A helical minibinder against a YCII-related domain protein from Siphonobacter

The starting design is a 64-residue minibinder that lays its second helix across helices and strands of the target, a YCII-related domain-containing protein from Siphonobacter. All structures and binding outcomes here are computed predictions, not experimental measurements.

Target sequence: MQYYIQAYDFTDENALIRRMQARPAHLQRMRELKQAGHFIMGGAILSDAGAMIGSVIIMDFPEEFMLMKWLETEPYLLEKVWDRIEIKPFRQAEV

Starting design: MSLSRQEAAKIFLRAMGGSDPNFIEILALVLQLSSPEFMELIERGANGDDAAMEQAKERYRSKP

This is the structural model for those sequences.
Amino acid sequence: MQYYIQAYDFTDENALIRRMQARPAHLQRMRELKQAGHFIMGGAILSDAGAMIGSVIIMDFPEEFMLMKWLETEPYLLEKVWDRIEIKPFRQAEV
Amino acid sequence: MSLSRQEAAKIFLRAMGGSDPNFIEILALVLQLSSPEFMELIERGANGDDAAMEQAKERYRSKP
């Protein structure tokens, strides 16, 4: 099953600092998930001024429990980078 | 009593030992994406069906 994950960061004065500090671990986790065949695509949501303010990620897991295990270890959740998260089933269009 | 699916999932996650409210909220969203049979089991357990609760816990524990 593919899953669409959309997250927006906290908006306090230190939120971007926390994102930048956690980002190496986050990217390492994404590389591991990509190598395992789970990470399909993702990136930062940008403000009009080009600052990172959130994330969009498409994951493919055979079961939702693997999605739960990822989220429990996700550096952006552990380090209070993501405030709000939406998760939906997803189907990539054939183009 | 009419529990929402979100509240039923949160009751289940607390019964499994979850204590971080933010993670409970997020993981409850993910549980609602599980199979209809598993979510129905969670709903019955959260409504006081102890056999359903134990079955749900067993399925959850058996996941890798």

Along that helix, binder Phe23, Ile26, Leu27, Val30 and Leu31 cover a largely hydrophobic patch that includes target Leu67, Met68, Leu71, Leu77 and Ile85, while binder Leu33 meets target Tyr3 and Pro89. Binder Phe38, Tyr60 and Lys63 gather around target Phe65. Every mutation is made in the binder, and each mutant is compared with the parent sequence, the best design up to that point.

1. Proline stands in place of Ser34, a loop residue against target Glu64, and asparagine in place of Phe38, which rests on target Phe65. The mutant is predicted to underperform the parent sequence. No reliable pose emerges; a stiffened loop or a lost aromatic contact could be responsible.

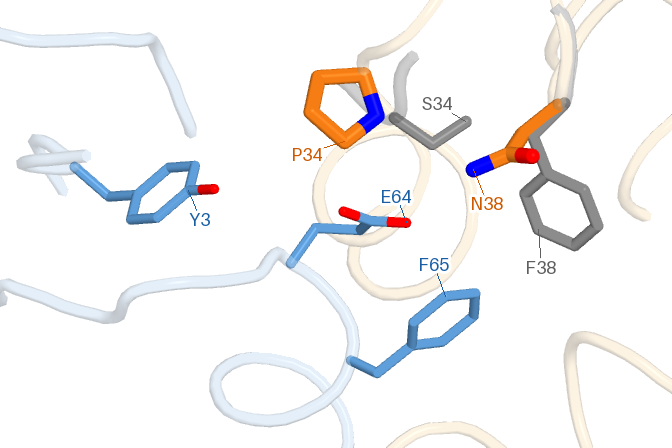
Proline and asparagine in place of Ser34 and Phe38, overlaid on the parent pose near target Glu64 and Phe65, with old side chains gray, new ones orange and target residues blue. Dashes in these pictures mark polar contacts in a single prediction; the discussion ignores those that don't recur across predictions.

2. Alanine is put in place of Ile26, which contacts target Leu77 and Ile85, and aspartate in place of Lys63, which pairs with target Glu63 and touches Phe65. With these applied, predicted binding is reduced. The binder cannot be placed with confidence, perhaps because a salt bridge gives way to repulsion between two acids.

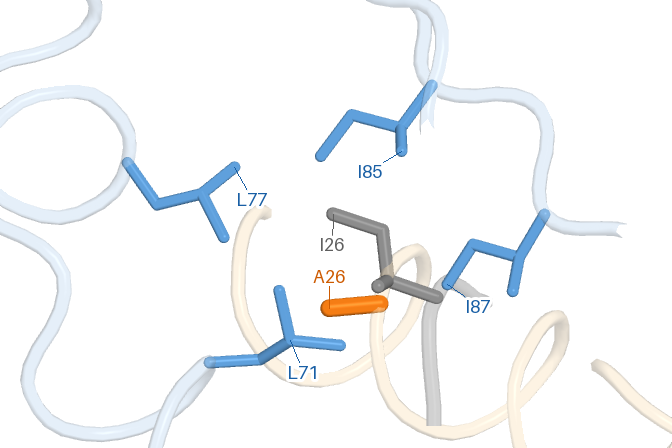
Alanine in place of Ile26, near target Leu77 and Ile85.

3. Alanine in place of Ile26 now accompanies arginine in place of Pro64, whose backbone hydrogen-bonds to target Lys69. Modelled binding is stronger, and the mutant becomes the parent sequence. Ala26 only grazes the target, but Arg64 lies on target Phe65 and forms a salt bridge with Glu72. Binder Leu29 gains target Ile87, while Lys63 loses its bridge. Since mutant 2 also carries Ala26, their different fates presumably arise at the binder's C-terminus.

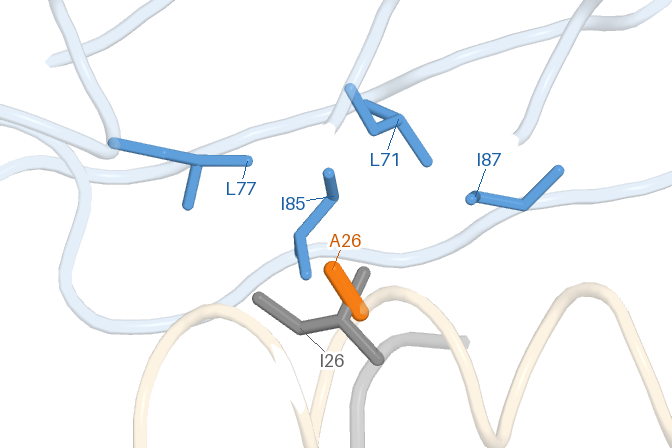
Alanine in place of Ile26, among target Leu71, Leu77, Ile85 and Ile87.

4. Alanine takes the place of Val30, which sits against target Glu64, Leu67 and Met68, and serine that of Ala52, which has no steady contact. This makes for an essentially unchanged binder in prediction, and the parent stays. Ala30 retains target Leu67 and Met68, and new hydrogen bonds from binder Ser35 to target Glu64 may offset lost packing.

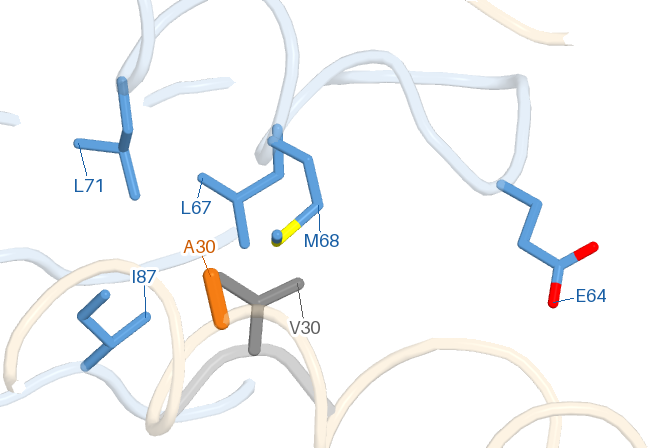
Alanine in place of Val30, beside target Glu64, Leu67 and Met68.

5. Tyrosine stands in place of Phe23, which nestles among target Leu71, Glu72, Leu77 and Leu78, and isoleucine in place of Tyr60, a neighbour of target Phe65 and Met68 at the start. As a result, much predicted affinity is lost. No dependable pose remains; a hydroxyl may be costly to bury among leucines, though losing the ring at position 60 could also matter.

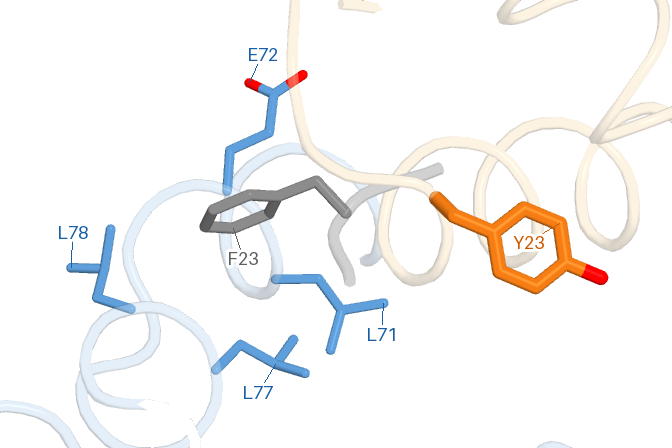
Tyrosine in place of Phe23, overlaid on the parent pose near target Leu71, Leu77 and Leu78.

6. Arginine is put in place of Val30, against target Leu67 and Met68, and asparagine in place of Ser34, now just brushing target Glu64. The mutant is predicted to fall short of its parent. It docks differently, with Arg30 bridging to target Glu72 and Asn34 hydrogen-bonding to the backbone of target Leu77. The original site probably cannot house a long, charged side chain.

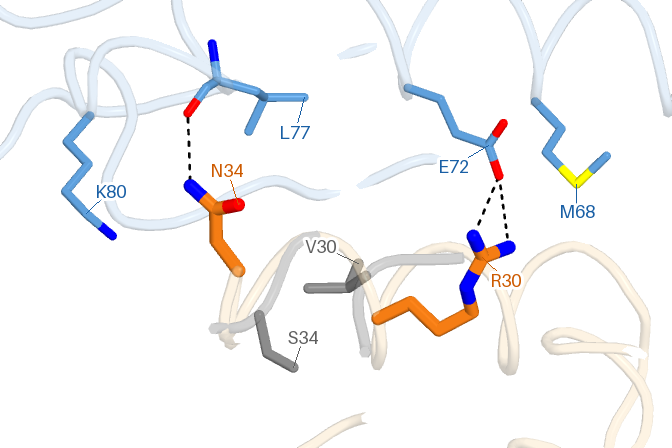
Arginine and asparagine in place of Val30 and Ser34, near target Glu72 and Leu77, with the parent overlaid on the new pose.

7. Glutamate stands in place of Leu29, which covers target Ile85 and Ile87, and arginine in place of Glu40, which has no lasting contact. With both applied, expected binding is greatly reduced. The pose is uncertain, plausibly because a carboxylate is poorly accommodated against this hydrophobic strand.

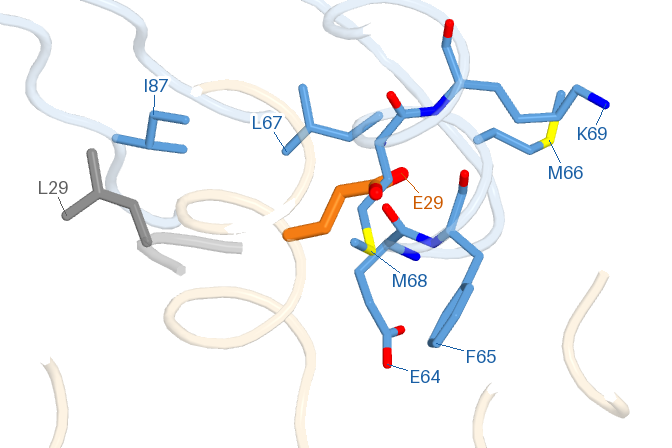
Glutamate in place of Leu29, overlaid on the parent pose with target Leu67, Met68 and Ile87.

8. Phenylalanine takes the place of Ala26, which skims target Leu71, Leu77, Ile85 and Ile87, and tyrosine that of Val30, on target Leu67 and Met68. Computed binding is far weaker. No convincing complex forms, suggesting that two large rings on one helical face hold it off the target.

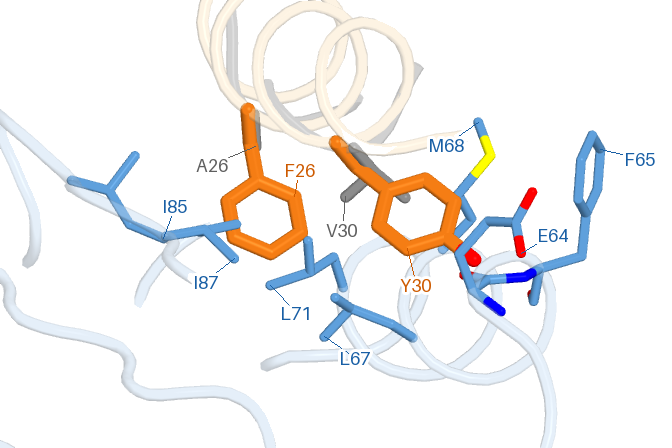
Phenylalanine and tyrosine in place of Ala26 and Val30, overlaid on the parent pose near target Leu67, Met68 and Ile87.

9. Threonine is put in place of the lightly engaged Ala26, and proline in place of Arg64, which contacts target Phe65 and Glu72. The pair makes for a worse predicted binder. Its placement is unreliable; a polar group in hydrophobic surroundings and removal of the salt bridge are both possible causes.

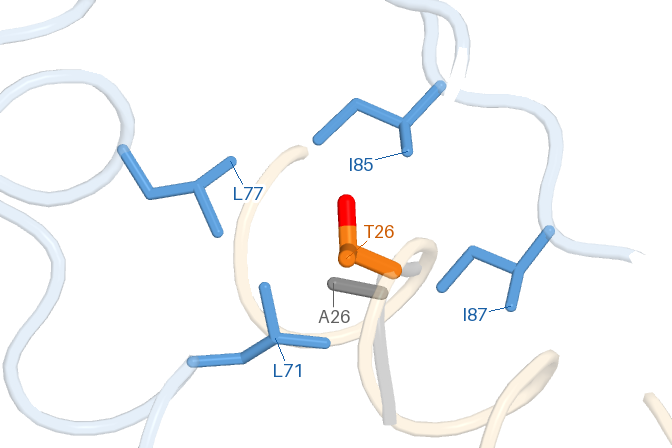
Threonine in place of Ala26, near target Leu71, Leu77 and Ile85.

10. Tyrosine stands in place of Asp20, a loop residue just reaching target Lys80, and valine in place of Ala26, over the hydrophobic patch. Predicted affinity drops steeply as a result. Without a trustworthy pose the cause is unclear: a lost charge attraction may contribute, and bulk alone is a doubtful explanation, since the starting design accommodates Ile26.

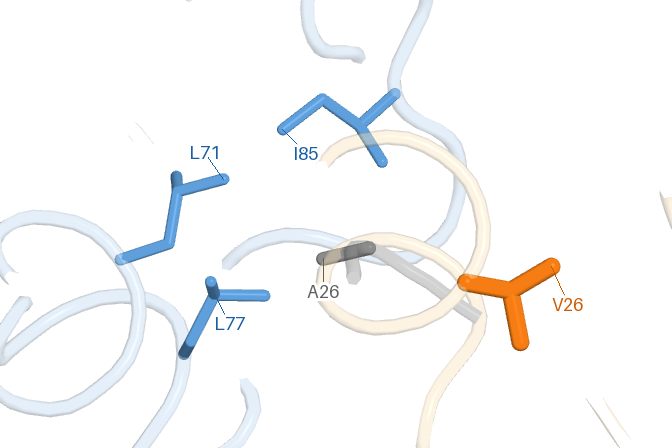
Valine in place of Ala26, overlaid on the parent pose near target Leu71, Leu77 and Ile85.

11. Leucine takes the place of Asn22, which grazes target Leu77 and Lys80, and histidine that of Arg59, which has no steady partner. The mutant is predicted to outperform the parent sequence and succeeds it. Leu22 settles on target Leu77, His59 brushes target Phe65, and binder Lys63 regains its bridge to target Glu63. Wider hydrophobic cover is a likely reason, although neither mutation is tested alone.

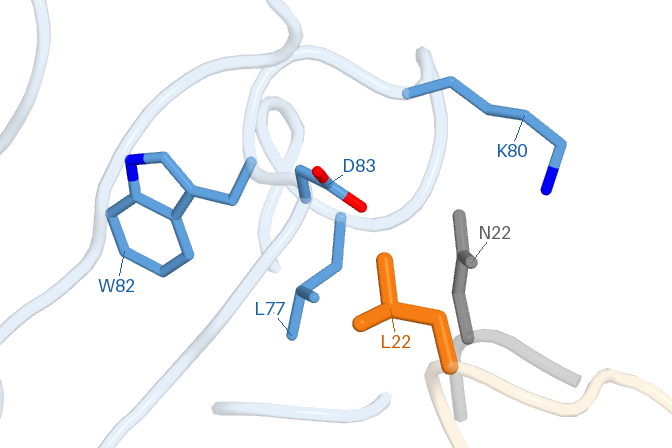
Leucine in place of Asn22, beside target Leu77 and Lys80.

12. Glutamine is put in place of Leu29, which lies on target Ile85 and Ile87. With this applied, modelled binding is greatly enhanced, and the mutation is carried forward. Gln29 hydrogen-bonds to the backbone of both isoleucines and still rests against target Ile87, which binder Val30 now also reaches. The neutral amide probably satisfies an exposed strand edge by both donating and accepting hydrogen bonds, as the glutamate of mutant 7 cannot.

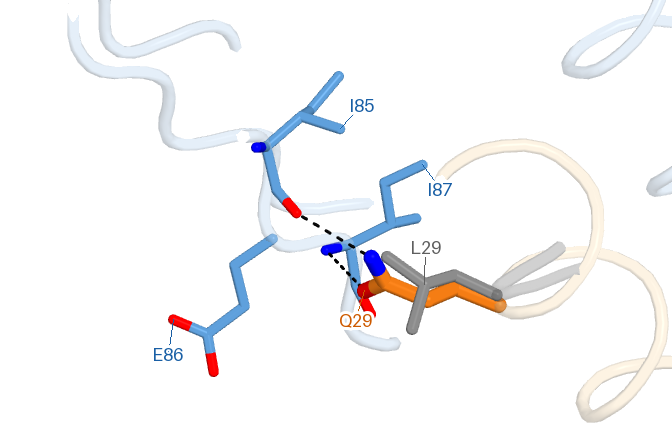
Glutamine in place of Leu29, alongside target Ile85, Glu86 and Ile87.

13. Leucine stands in place of Tyr60, on target Met68, and tyrosine in place of Arg64, the partner of target Glu72. Predicted binding is weaker. Leu60 nevertheless contacts target Phe65 and Met68, and Tyr64 touches target Lys69 and hydrogen-bonds to Glu72. That neutral bond may be a poor substitute for a salt bridge.

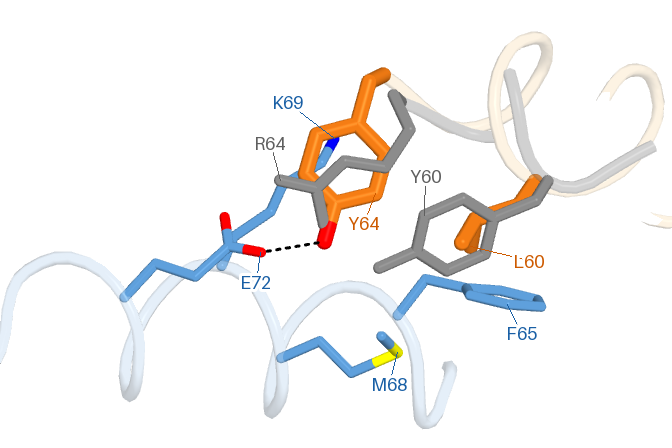
Leucine and tyrosine in place of Tyr60 and Arg64, near target Phe65, Met68, Lys69 and Glu72.

14. Methionine takes the place of Val30, which is surrounded by target Glu64, Leu67, Met68 and Ile87. This makes for a far worse binder in prediction. The single mutation leaves no credible pose, implying that the site lacks room for a longer side chain, even a hydrophobic one.

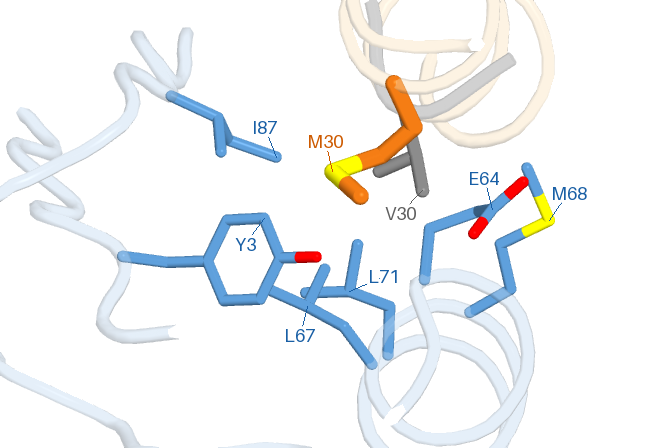
Methionine in place of Val30, among target Glu64, Leu67, Met68 and Ile87.

15. Asparagine is put in place of Leu22, on target Leu77, and glycine in place of Gln29, bonded to the target strand. As a result, computed affinity falls sharply. Asn22 meets target Phe10, Gly29 makes no steady contact, and binder Val30 loses target Ile87. The missing hydrogen bonds probably matter, and glycine may also loosen the helix.

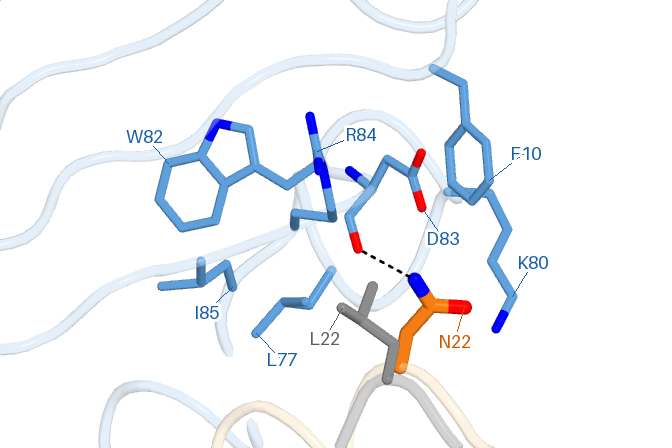
Asparagine in place of Leu22, near target Phe10 and Leu77.

16. Methionine stands in place of Leu22, on target Leu77, and phenylalanine in place of Ala26, which skims target Ile85 and Ile87. The mutant is predicted to underperform its parent by a wide margin. Phe26 contacts target Leu77, Arg84 and Ile85, but Met22 makes only glancing contacts and Val30 loses target Ile87. The ring may prevent its neighbours from seating closely.

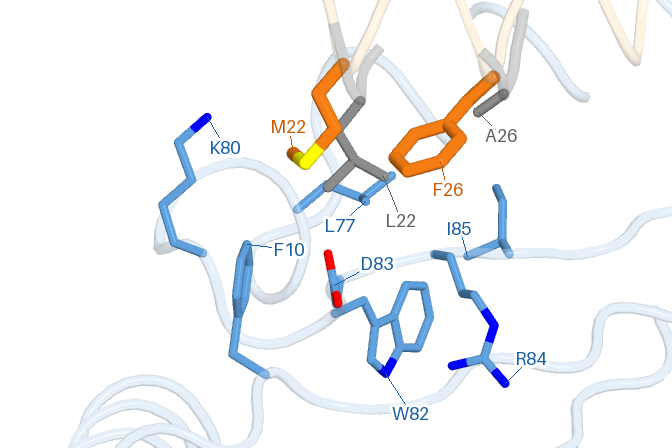
Methionine and phenylalanine in place of Leu22 and Ala26, near target Leu77, Arg84 and Ile85.

17. Isoleucine takes the place of Phe23, against target Glu72, Leu77 and Leu78, and tyrosine that of Leu31, on target Met68. With these applied, expected binding is much reduced. Tyr31 keeps that contact and binder Leu22 gains others, but Ile23 misses target Leu78 and binder Tyr60 leaves target Met68. Shorter reach at position 23 or crowding at 31 could explain this.

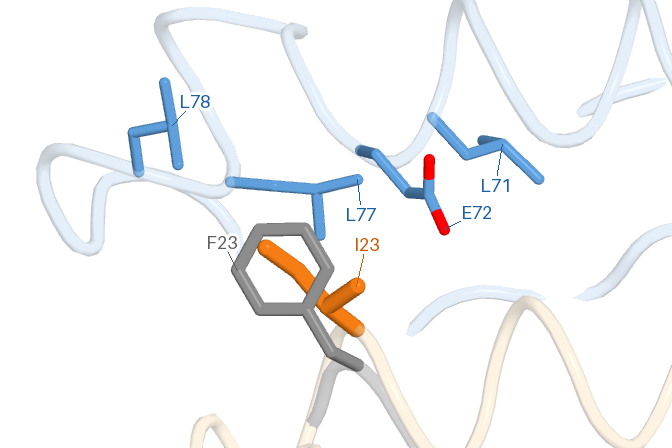
Isoleucine in place of Phe23, beside target Glu72, Leu77 and Leu78.

18. Arginine is put in place of Leu22, on target Leu77, and proline in place of Arg64, paired with target Glu72. Modelled binding is weaker. Arg22 hydrogen-bonds to the backbone of target Leu77 and Trp82, and the Pro64 backbone to target Lys69. These gains apparently fail to repay two lost salt bridges, that of Arg64 and that of binder Asp20 with target Lys80.

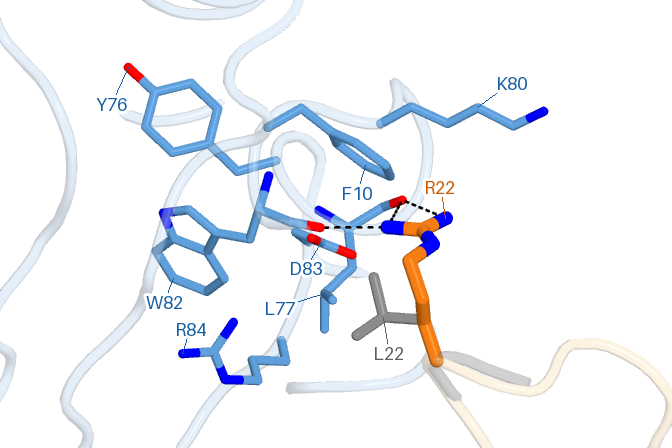
Arginine in place of Leu22, near target Leu77, Lys80 and Trp82.

The best design overall is mutant 12, predicted to bind far better than the start. It carries five mutations, giving Leu22, Ala26, Gln29, His59 and Arg64.

Final design: MSLSRQEAAKIFLRAMGGSDPLFIEALAQVLQLSSPEFMELIERGANGDDAAMEQAKEHYRSKR

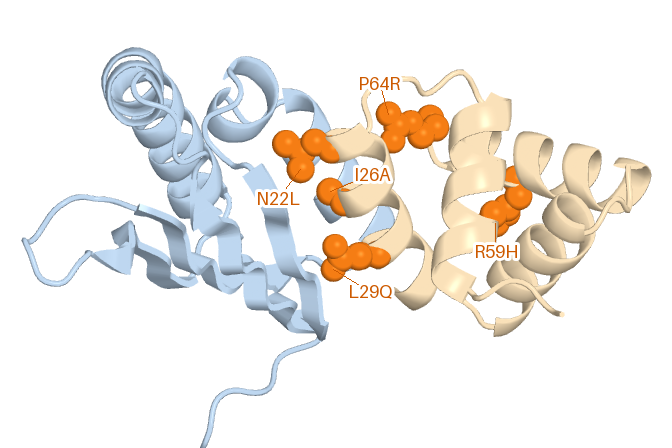
The final complex, with the target pale blue, the binder pale orange and side chains that differ from the start as orange spheres.

The predictions favor a closely seated, mostly hydrophobic helix: binder Leu22 and Phe23 on target Leu77, binder Leu27, Val30 and Leu31 around target Met68, and binder Leu33 on target Tyr3 and Pro89. The clearest single gain comes from glutamine at position 29, bonding to the backbone of target Ile85 and Ile87. Position 30 suits a small side chain, valine or possibly alanine, and alanine serves at 26, though it is never tested alone. At the rim, binder Tyr60 covers target Met68, and binder Asp20, Lys63 and Arg64 pair with target Lys80, Glu63 and Glu72 respectively.

The predictions disfavor long or bulky residues at binder position 30. On the less certain evidence of paired mutations, they also disfavor a ring at 26, glutamate or glycine at 29, replacing Phe23, and removing or reversing the rim charges.